# Tuning a nanobody against a DUF1573 protein

The target was a DUF1573 domain-containing protein from Seonamhaeicola sediminis.

Target sequence: MRLKILNKIGFFLLILIGCNSDYPEISFSQKIIDIGEIKRDTIIDVSFKFKNIGKEILIIKRITTDCHCTVPKDYVKRIEPNRKGEIKISYHSRGYGYFEQLISVFSNSQKNEELLILKGTVIREN

Starting nanobody: QVQLQESGGGLVQAGGSLRLSCAASGNISSINSMGWYRQAPGKEREFVAAISRFGTTLYADSVKGRFTISRDNAKNTVYLQMNSLKPEDTAVYYCASVNGRYWGQGTQVTVSS

Predicted complex (target, then binder):
């Protein structure tokens, strides 16, 4: 309801807003996490923390990744307004060198898709 | 199977602007998301910006508000508009698929003070 009130005609003056309906709104504290240098064949768990800053229940519909090395773990799918949540990712290092793994988080937020990046470097131990 | 070709690099004065292009060819249906990365002399390669096939964007904090990534799906081309350039933006800029499978050869961007 609050978002609908904010969409009244007066908003033309702000130029800022096209929020025409009530939506949950997902706000990540960090969208890019650098886990630094790790050894090969290591499993690292990483959390992308967020808050539902909207007024409706946030539903995480789907999490996709481009690699079997990067696996979403347990996560709460329904987050009430003003509550926090997290997207846990398990990364299994396989190759050597710099890596980046893209994670797409789909939800009922207005934006639908949020992009997250997990990055680091797999090093050789001498 | 996929070739990525960057263009648009060069020398520019601080405060100036430059637009990079990345044309993709070959079996481009295997590419979901594209990104720009950069590597300055003596530093590790770092993420600059990414765009999903749906147009969702993500930026490194160091370039947010100054750089804009976009794509033209009809031309299979991704762009990086770089405004308010600083000497610390000097690097070789690489276009890549975000999964790291395909990389361009890189294009030099040099920002003089």
């Amino acid at each position: 309801m609050r978002l609908k009130i904010l969409n009244k005609i007066g908003f033309f003056l702000l130029i800022l807003i096209g929020c025409n309906s009530d939506y949950p709104e997902i706000s990540f504290s960090q969208k890019i996490i650098d886990i630094g240098e790790i050894k090969r064949d290591t499993i690292i768990d990483v959390s992308f923390k967020f808050k539902n800053i909207g007024k409706e229940i946030l539903i995480i519909k789907r999490i996709t990744t481009d690699c079997h090395c990067t696996v979403p773990k347990d996560y709460v799918k329904r987050i009430e307004p003003n509550r926090k949540g997290e997207i846990k990712i398990s990364y299994h290092s396989r190759g050597y060198g710099y890596f980046e793994q893209l994670i797409s988080v789909f939800s009922n937020s207005q934006k639908n898709e949020e992009l997250l990046i997990l990055k680091g470097t797999v090093i050789r131990e001498n | 199977q996929v070739q990525l070709q960057e263009s648009g690099g060069g020398l520019v004065q601080a405060g100036g602007s430059l637009r990079l292009s990345c044309a993709a060819s070959g079996n481009i249906s295997s590419i979901n998301s594209m990104g720009w990365y950069r590597q300055a002399p003596g530093k590790e390669r770092e993420f600059v910006a990414a765009i999903s096939r749906f147009g969702t964007t993500l930026y490194a904090d160091s370039v947010k508000g100054r750089f804009t990534i976009s794509r033209d799906n009809a031309k299979n081309t991704v762009y990086l508009q770089m405004n308010s350039l600083k000497p610390e933006d000097t690097a070789v800029y690489y276009c890549a698929s975000v999964n790291g499978r395909y990389w361009g050869q890189g294009t030099q961007v040099t920002v003089s003070s």

The site lay mostly on the target's strands, where hydrophobic I32, L102, F106, L115, L116 and I117 mixed with polar E100, S104 and E113, joined by loop residues K31 and D66. Numbering runs sequentially along each chain, with no antibody scheme. All structures and binding effects here were computed, not measured. Each round began from the best design so far, the baseline, and only improvements were carried forward.

Round 1. S52R/Y59P changed the binder's CDR2, where S52 hydrogen-bonded to target E113 and rested against L115, while Y59 grazed target I32. The pair was predicted to be detrimental to binding. No reliable pose emerged. Proline may have distorted the backbone, but its effect could not be separated from the arginine's.

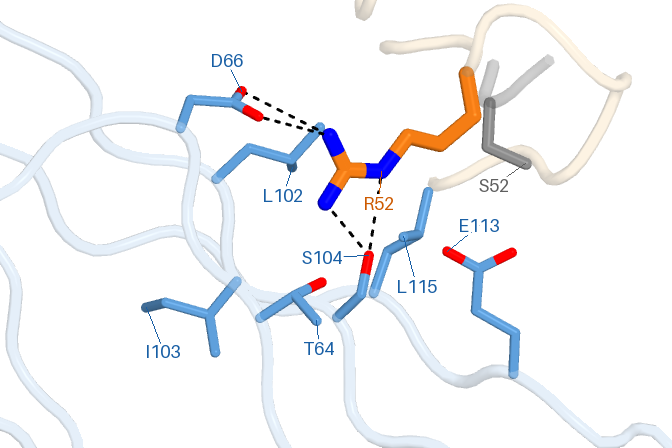
S52R near target D66, S104, E113 and L115, with the old side chain in gray, the new one in orange and target residues in blue. Only one of the repeated predictions is pictured each time, with dashes for its possible hydrogen bonds; the text follows the consensus of the predictions, so the two can differ.

Round 2. T56S/L58I altered binder T56, which hydrogen-bonded to target E113 and touched L115, and binder L58, which lay against target K31, I32, L115 and I117. These substitutions likely favored complex formation and became the baseline. S56 kept the threonine's contacts, while I58 also reached target L116. The branched isoleucine may have fitted this hydrophobic patch more closely.

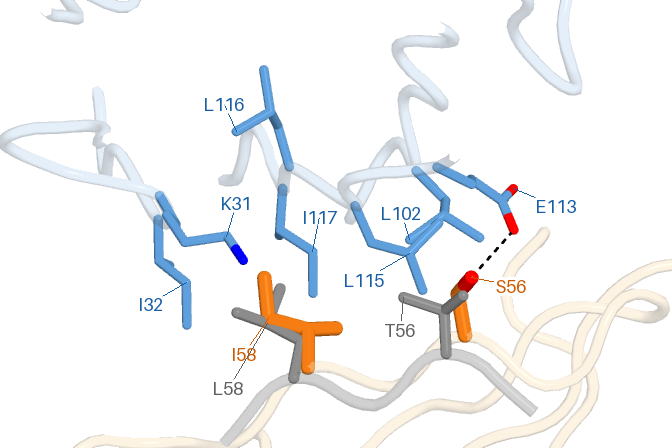
T56S/L58I with target K31, I32, E113, L115, L116 and I117.

Round 3. N32D/S56V replaced N32 in the binder's CDR1, which brushed target D66, and S56, a hydrogen-bond partner of target E113. Predicted binding was far worse than the baseline's. The complex could not be modelled with confidence. Aspartate may have repelled D66, and valine may have crowded E113 without offering a hydroxyl.

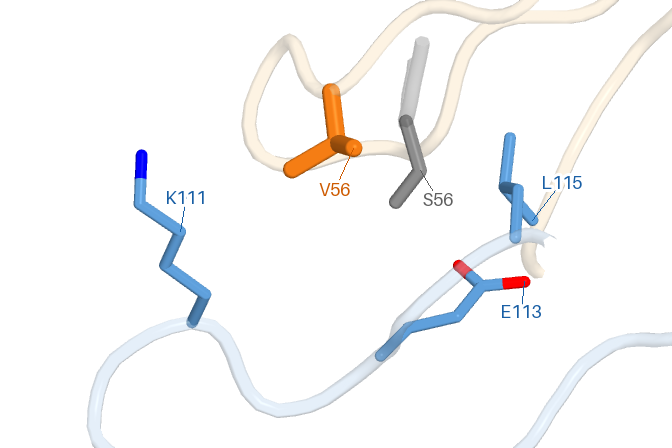
S56V beside target K111, E113 and L115.

Round 4. F54V/S56R exchanged binder F54, which leaned on target F106 and E113, and S56, next to E113 and L115. The modelled effect on binding was strongly detrimental. There was no dependable pose to inspect. Arginine could complement E113 in charge, but was perhaps too long for position 56, and valine gave up the aromatic surface facing F106.

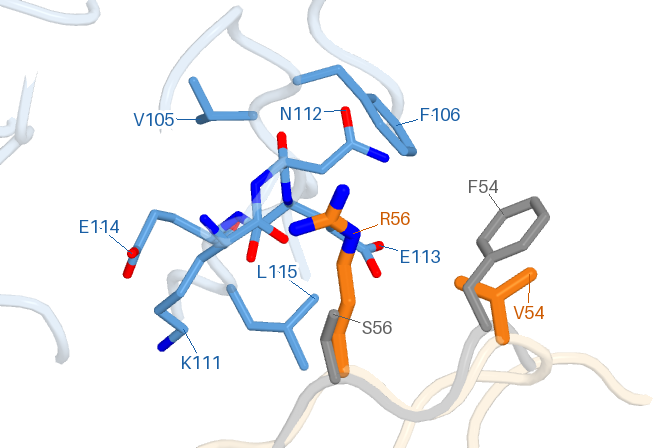
F54V/S56R laid onto the earlier design's pose, near target F106, E113 and L115.

Round 5. F54I/T57L again replaced the binder's ring against target F106 and E113, along with T57, which only skimmed target L115. The pair likely disfavored complex formation. I54 retained E113 but lost F106, and L57 made only glancing contact with K31 and L115. Packing seemed to have been lost with little in return.

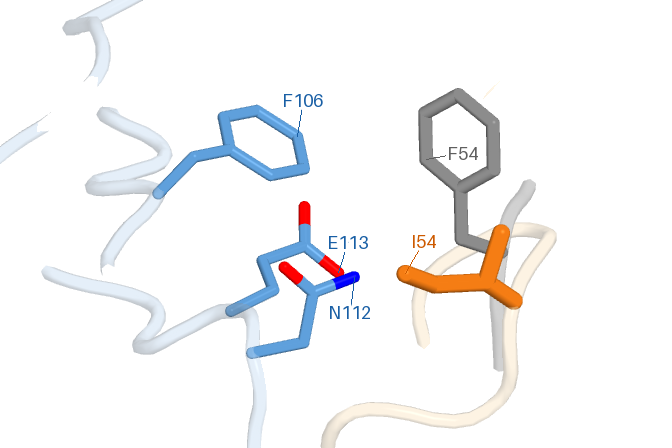
F54I with target F106, N112 and E113.

Round 6. S52T/S56T added a methyl group to both binder serines that hydrogen-bonded to target E113. Binding was expected to be much weaker than the baseline's. No convincing pose formed, although both hydroxyls remained. The starting design had accommodated T56, so branching at 52, or at both positions together, was the likelier problem.

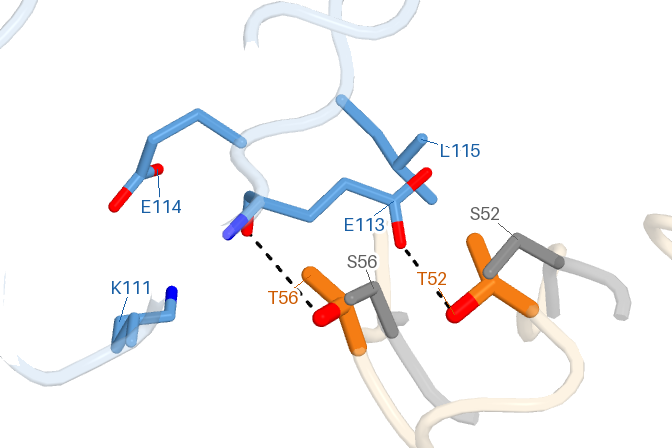
S52T/S56T beside target E113 and L115.

Round 7. I58V/Y59R shortened binder I58, seated on target K31, I32 and L115 through I117, and replaced Y59 at the edge of I32. For predicted binding, this was highly detrimental. V58 no longer reached K31 or L116, and R59 still only grazed I32. Valine probably underfilled the patch, though arginine may have added to the cost.

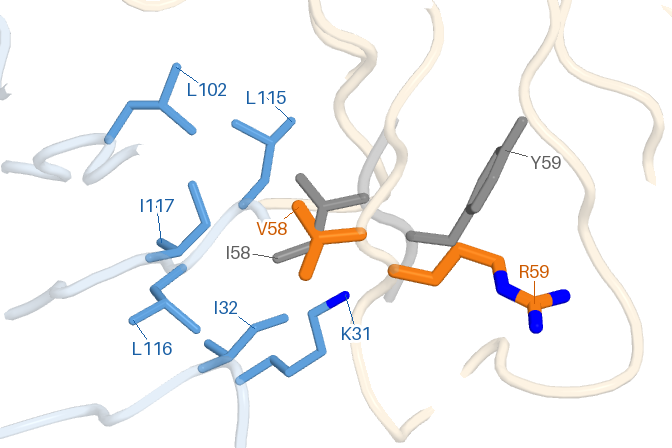
I58V/Y59R with target K31, I32, L115, L116 and I117.

Round 8. S52A/F54W removed the binder hydroxyl bonded to target E113 and enlarged the ring resting on F106. The combination likely disfavored complex formation by a wide margin. The pose shifted, with W54 against target K111 and N112, A52 touching E113, and binder S33 hydrogen-bonding to E113. In the framework, Y37 lost its hydrogen bond and packing with target E100, and F47 left target I32. The bulky indole may have pulled the binder off these supports.

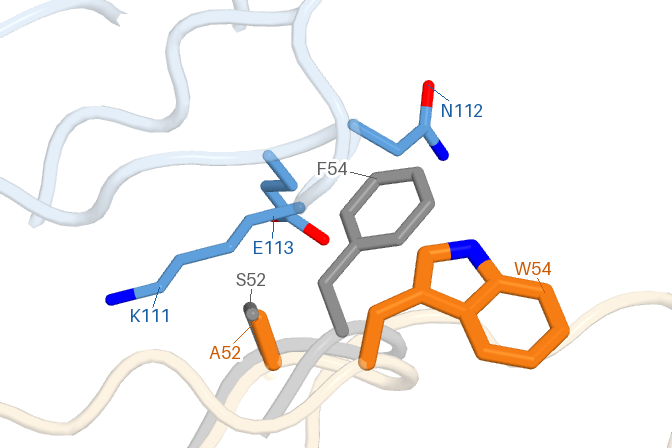
S52A/F54W near target K111, N112 and E113, with the old binder laid onto the new pose.

Round 9. S56K/V98H changed binder S56, beside target E113 and L115, and V98 in CDR3, which sat on target L102. Computed binding fell far below the baseline's. The pose was uncertain. Lysine may have been too large, as suspected for arginine at 56, while the more polar histidine may have suited L102 poorly.

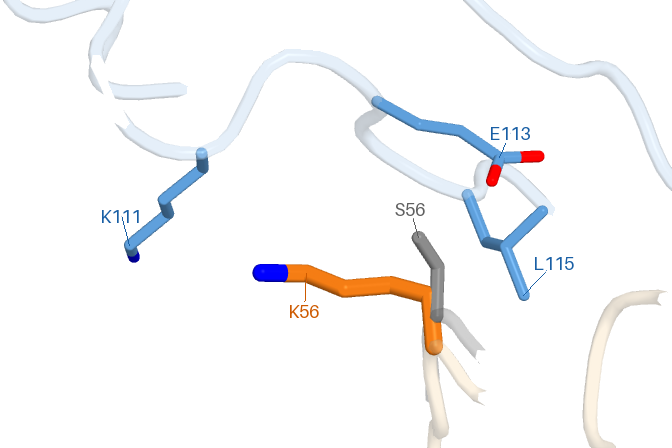
S56K near target K111, E113 and L115.

Round 10. N32G/S52L replaced binder N32, in faint contact with target D66, and S52, hydrogen-bonded to target E113. The prediction for binding was sharply detrimental. No trustworthy complex resulted. Leucine would have put a purely hydrocarbon side chain beside an acid, and glycine may have loosened CDR1.

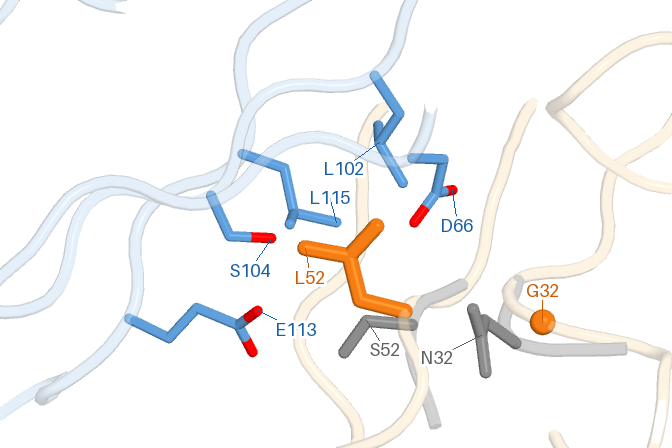
N32G/S52L laid onto the earlier design's pose, near target D66, E113 and L115.

Round 11. S52R/F54R put arginines in place of binder S52, on target E113 and L115, and F54, on target F106 and E113. The pair likely favored complex formation and became the baseline. R52 formed salt bridges with D66 and E113, hydrogen-bonded to S104 and lay along L102 and L115. R54 also formed a salt bridge with E113. Positive charge with a long reach appeared to suit this acidic area. In hindsight, round 1 probably suffered from Y59P, unless R52 needed R54 alongside it.

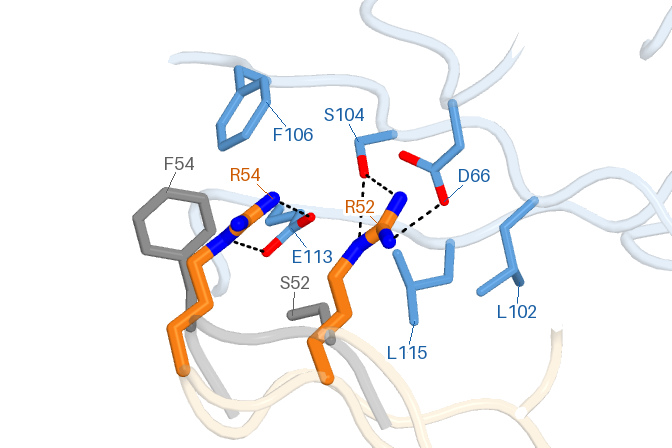
S52R/F54R with target D66, L102, S104, E113 and L115.

Round 12. I58V/Y59N revisited binder I58, on the target's hydrophobic patch, and Y59, just touching target I32. Modelled binding was worse than the baseline's. V58 again lost K31 and L116, and N59 stayed peripheral. The repeat suggested that valine was too short, although both tests also removed Y59.

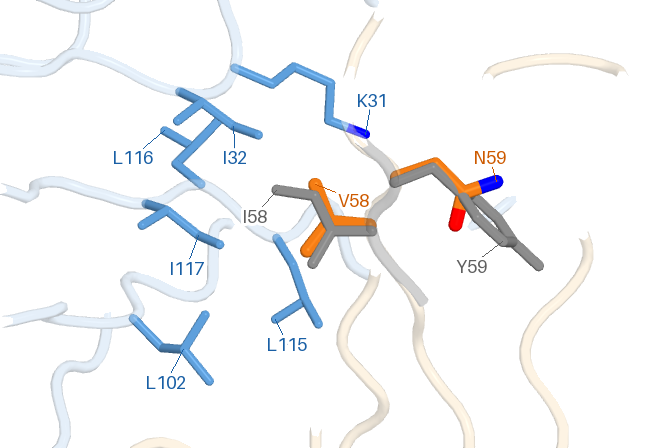
I58V/Y59N with target K31, I32, L115, L116 and I117.

Round 13. S56K/Y59V replaced binder S56, hydrogen-bonded to target E113, and Y59, at the fringe of target I32. The expected effect on binding was severely detrimental. The binder found no well-defined placement. Every lysine or arginine variant at 56 had ended this way, which pointed to limited room there.

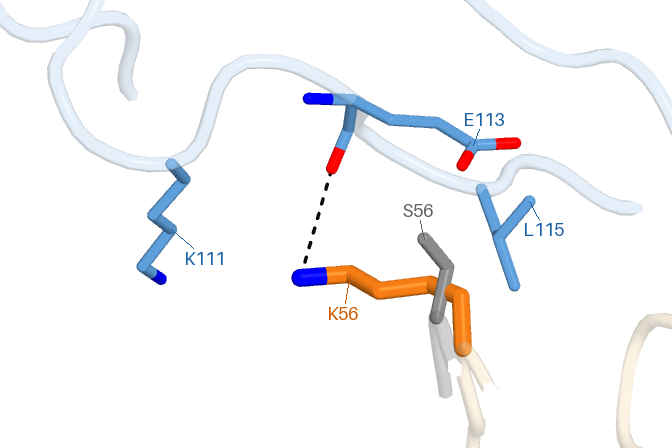
S56K beside target K111, E113 and L115.

Round 14. S33T/S56A changed binder S33, which scarcely met target L102, and S56, with its hydrogen bond to target E113. These substitutions likely favored complex formation and became the baseline. T33 now rested on L102. A56 still touched E113 and L115 without the hydrogen bond, and binder R54 lost its salt bridge to E113. The added packing may have outweighed both losses, with R52 still satisfying E113.

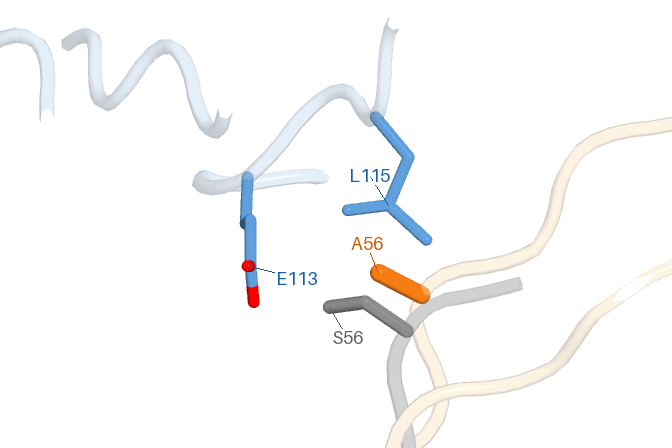
S56A against target E113 and L115.

Round 15. T33S/R52Y removed the binder's methyl group on target L102 and the arginine linking target D66, S104 and E113. Predicted binding was much poorer than the baseline's. No credible pose remained. Since earlier baselines had carried S33, losing the arginine's charge for a rigid ring was probably the larger cost.

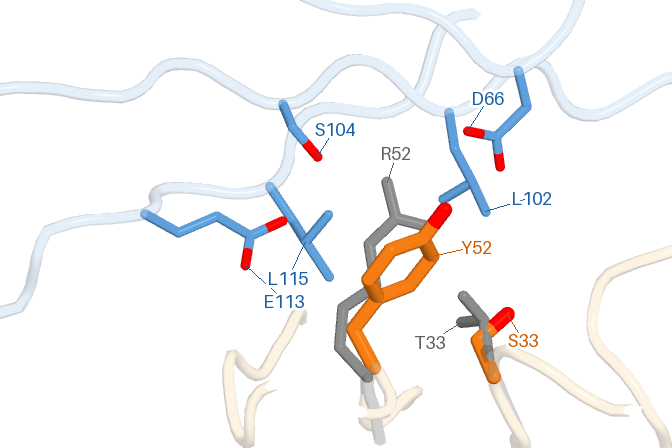
T33S/R52Y laid onto the earlier design's pose, near target D66, L102, S104 and E113.

Round 16. R54Y/I58L replaced binder R54, by then only brushing target F106, and I58, on target K31, I32 and L115 through I117. The pair was computed to be very detrimental to binding. Y54 made no consistent contact, and L58 touched the same residues as isoleucine. The contacts did not explain so large a drop, though R54's charge may have helped at a distance.

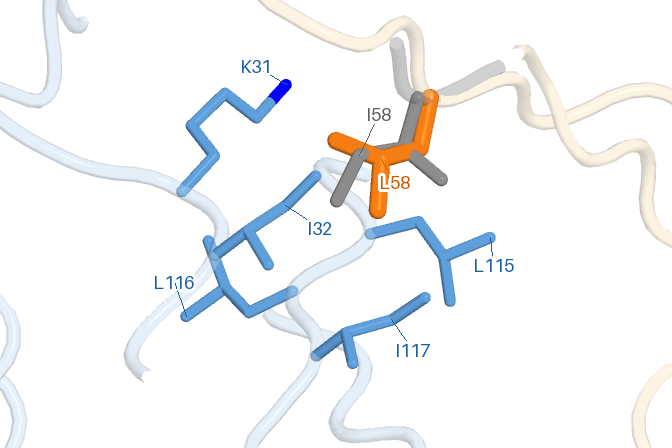
I58L with target K31, I32, L115, L116 and I117.

The best design came from round 14. It carried S33T/S52R/F54R/T56A/L58I relative to the start and was predicted to bind far better, with a confidently modelled interface.

Final nanobody: QVQLQESGGGLVQAGGSLRLSCAASGNISSINTMGWYRQAPGKEREFVAAIRRRGATIYADSVKGRFTISRDNAKNTVYLQMNSLKPEDTAVYYCASVNGRYWGQGTQVTVSS

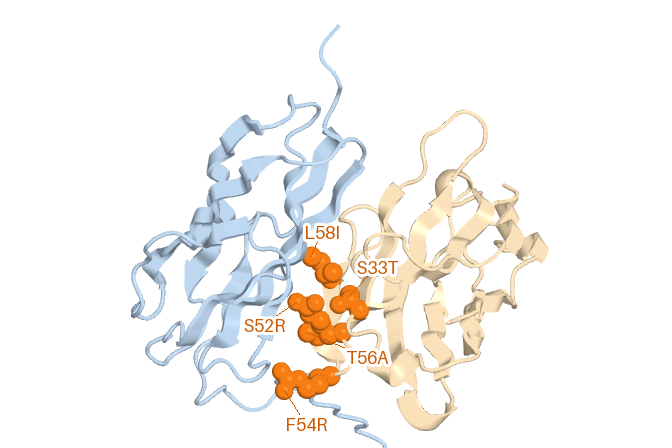
The final complex, with the target in pale blue, the binder in pale orange and side chains that differ from the start as orange spheres.

For this target, the predictions favored arginine at binder position 52, bridging target D66 and E113 and hydrogen-bonding to S104. They favored a small side chain at 56, against target E113 and L115, and isoleucine at 58, covering the patch around target I32 and L115 through I117. Binder T33 and V98 supplied compact packing on target L102, while the unaltered framework residues Y37 and F47 provided a hydrogen bond to target E100 and aromatic cover for I32 and I117. Arginine was also the preferred residue at 54, despite little direct contact.

Because substitutions came in pairs, individual credit remained uncertain. With that caveat, the predictions argued against long or larger branched side chains at 56, hydrophobic or branched replacements at 52, valine at 58, tryptophan or tyrosine at 54, and replacing N32 or Y59.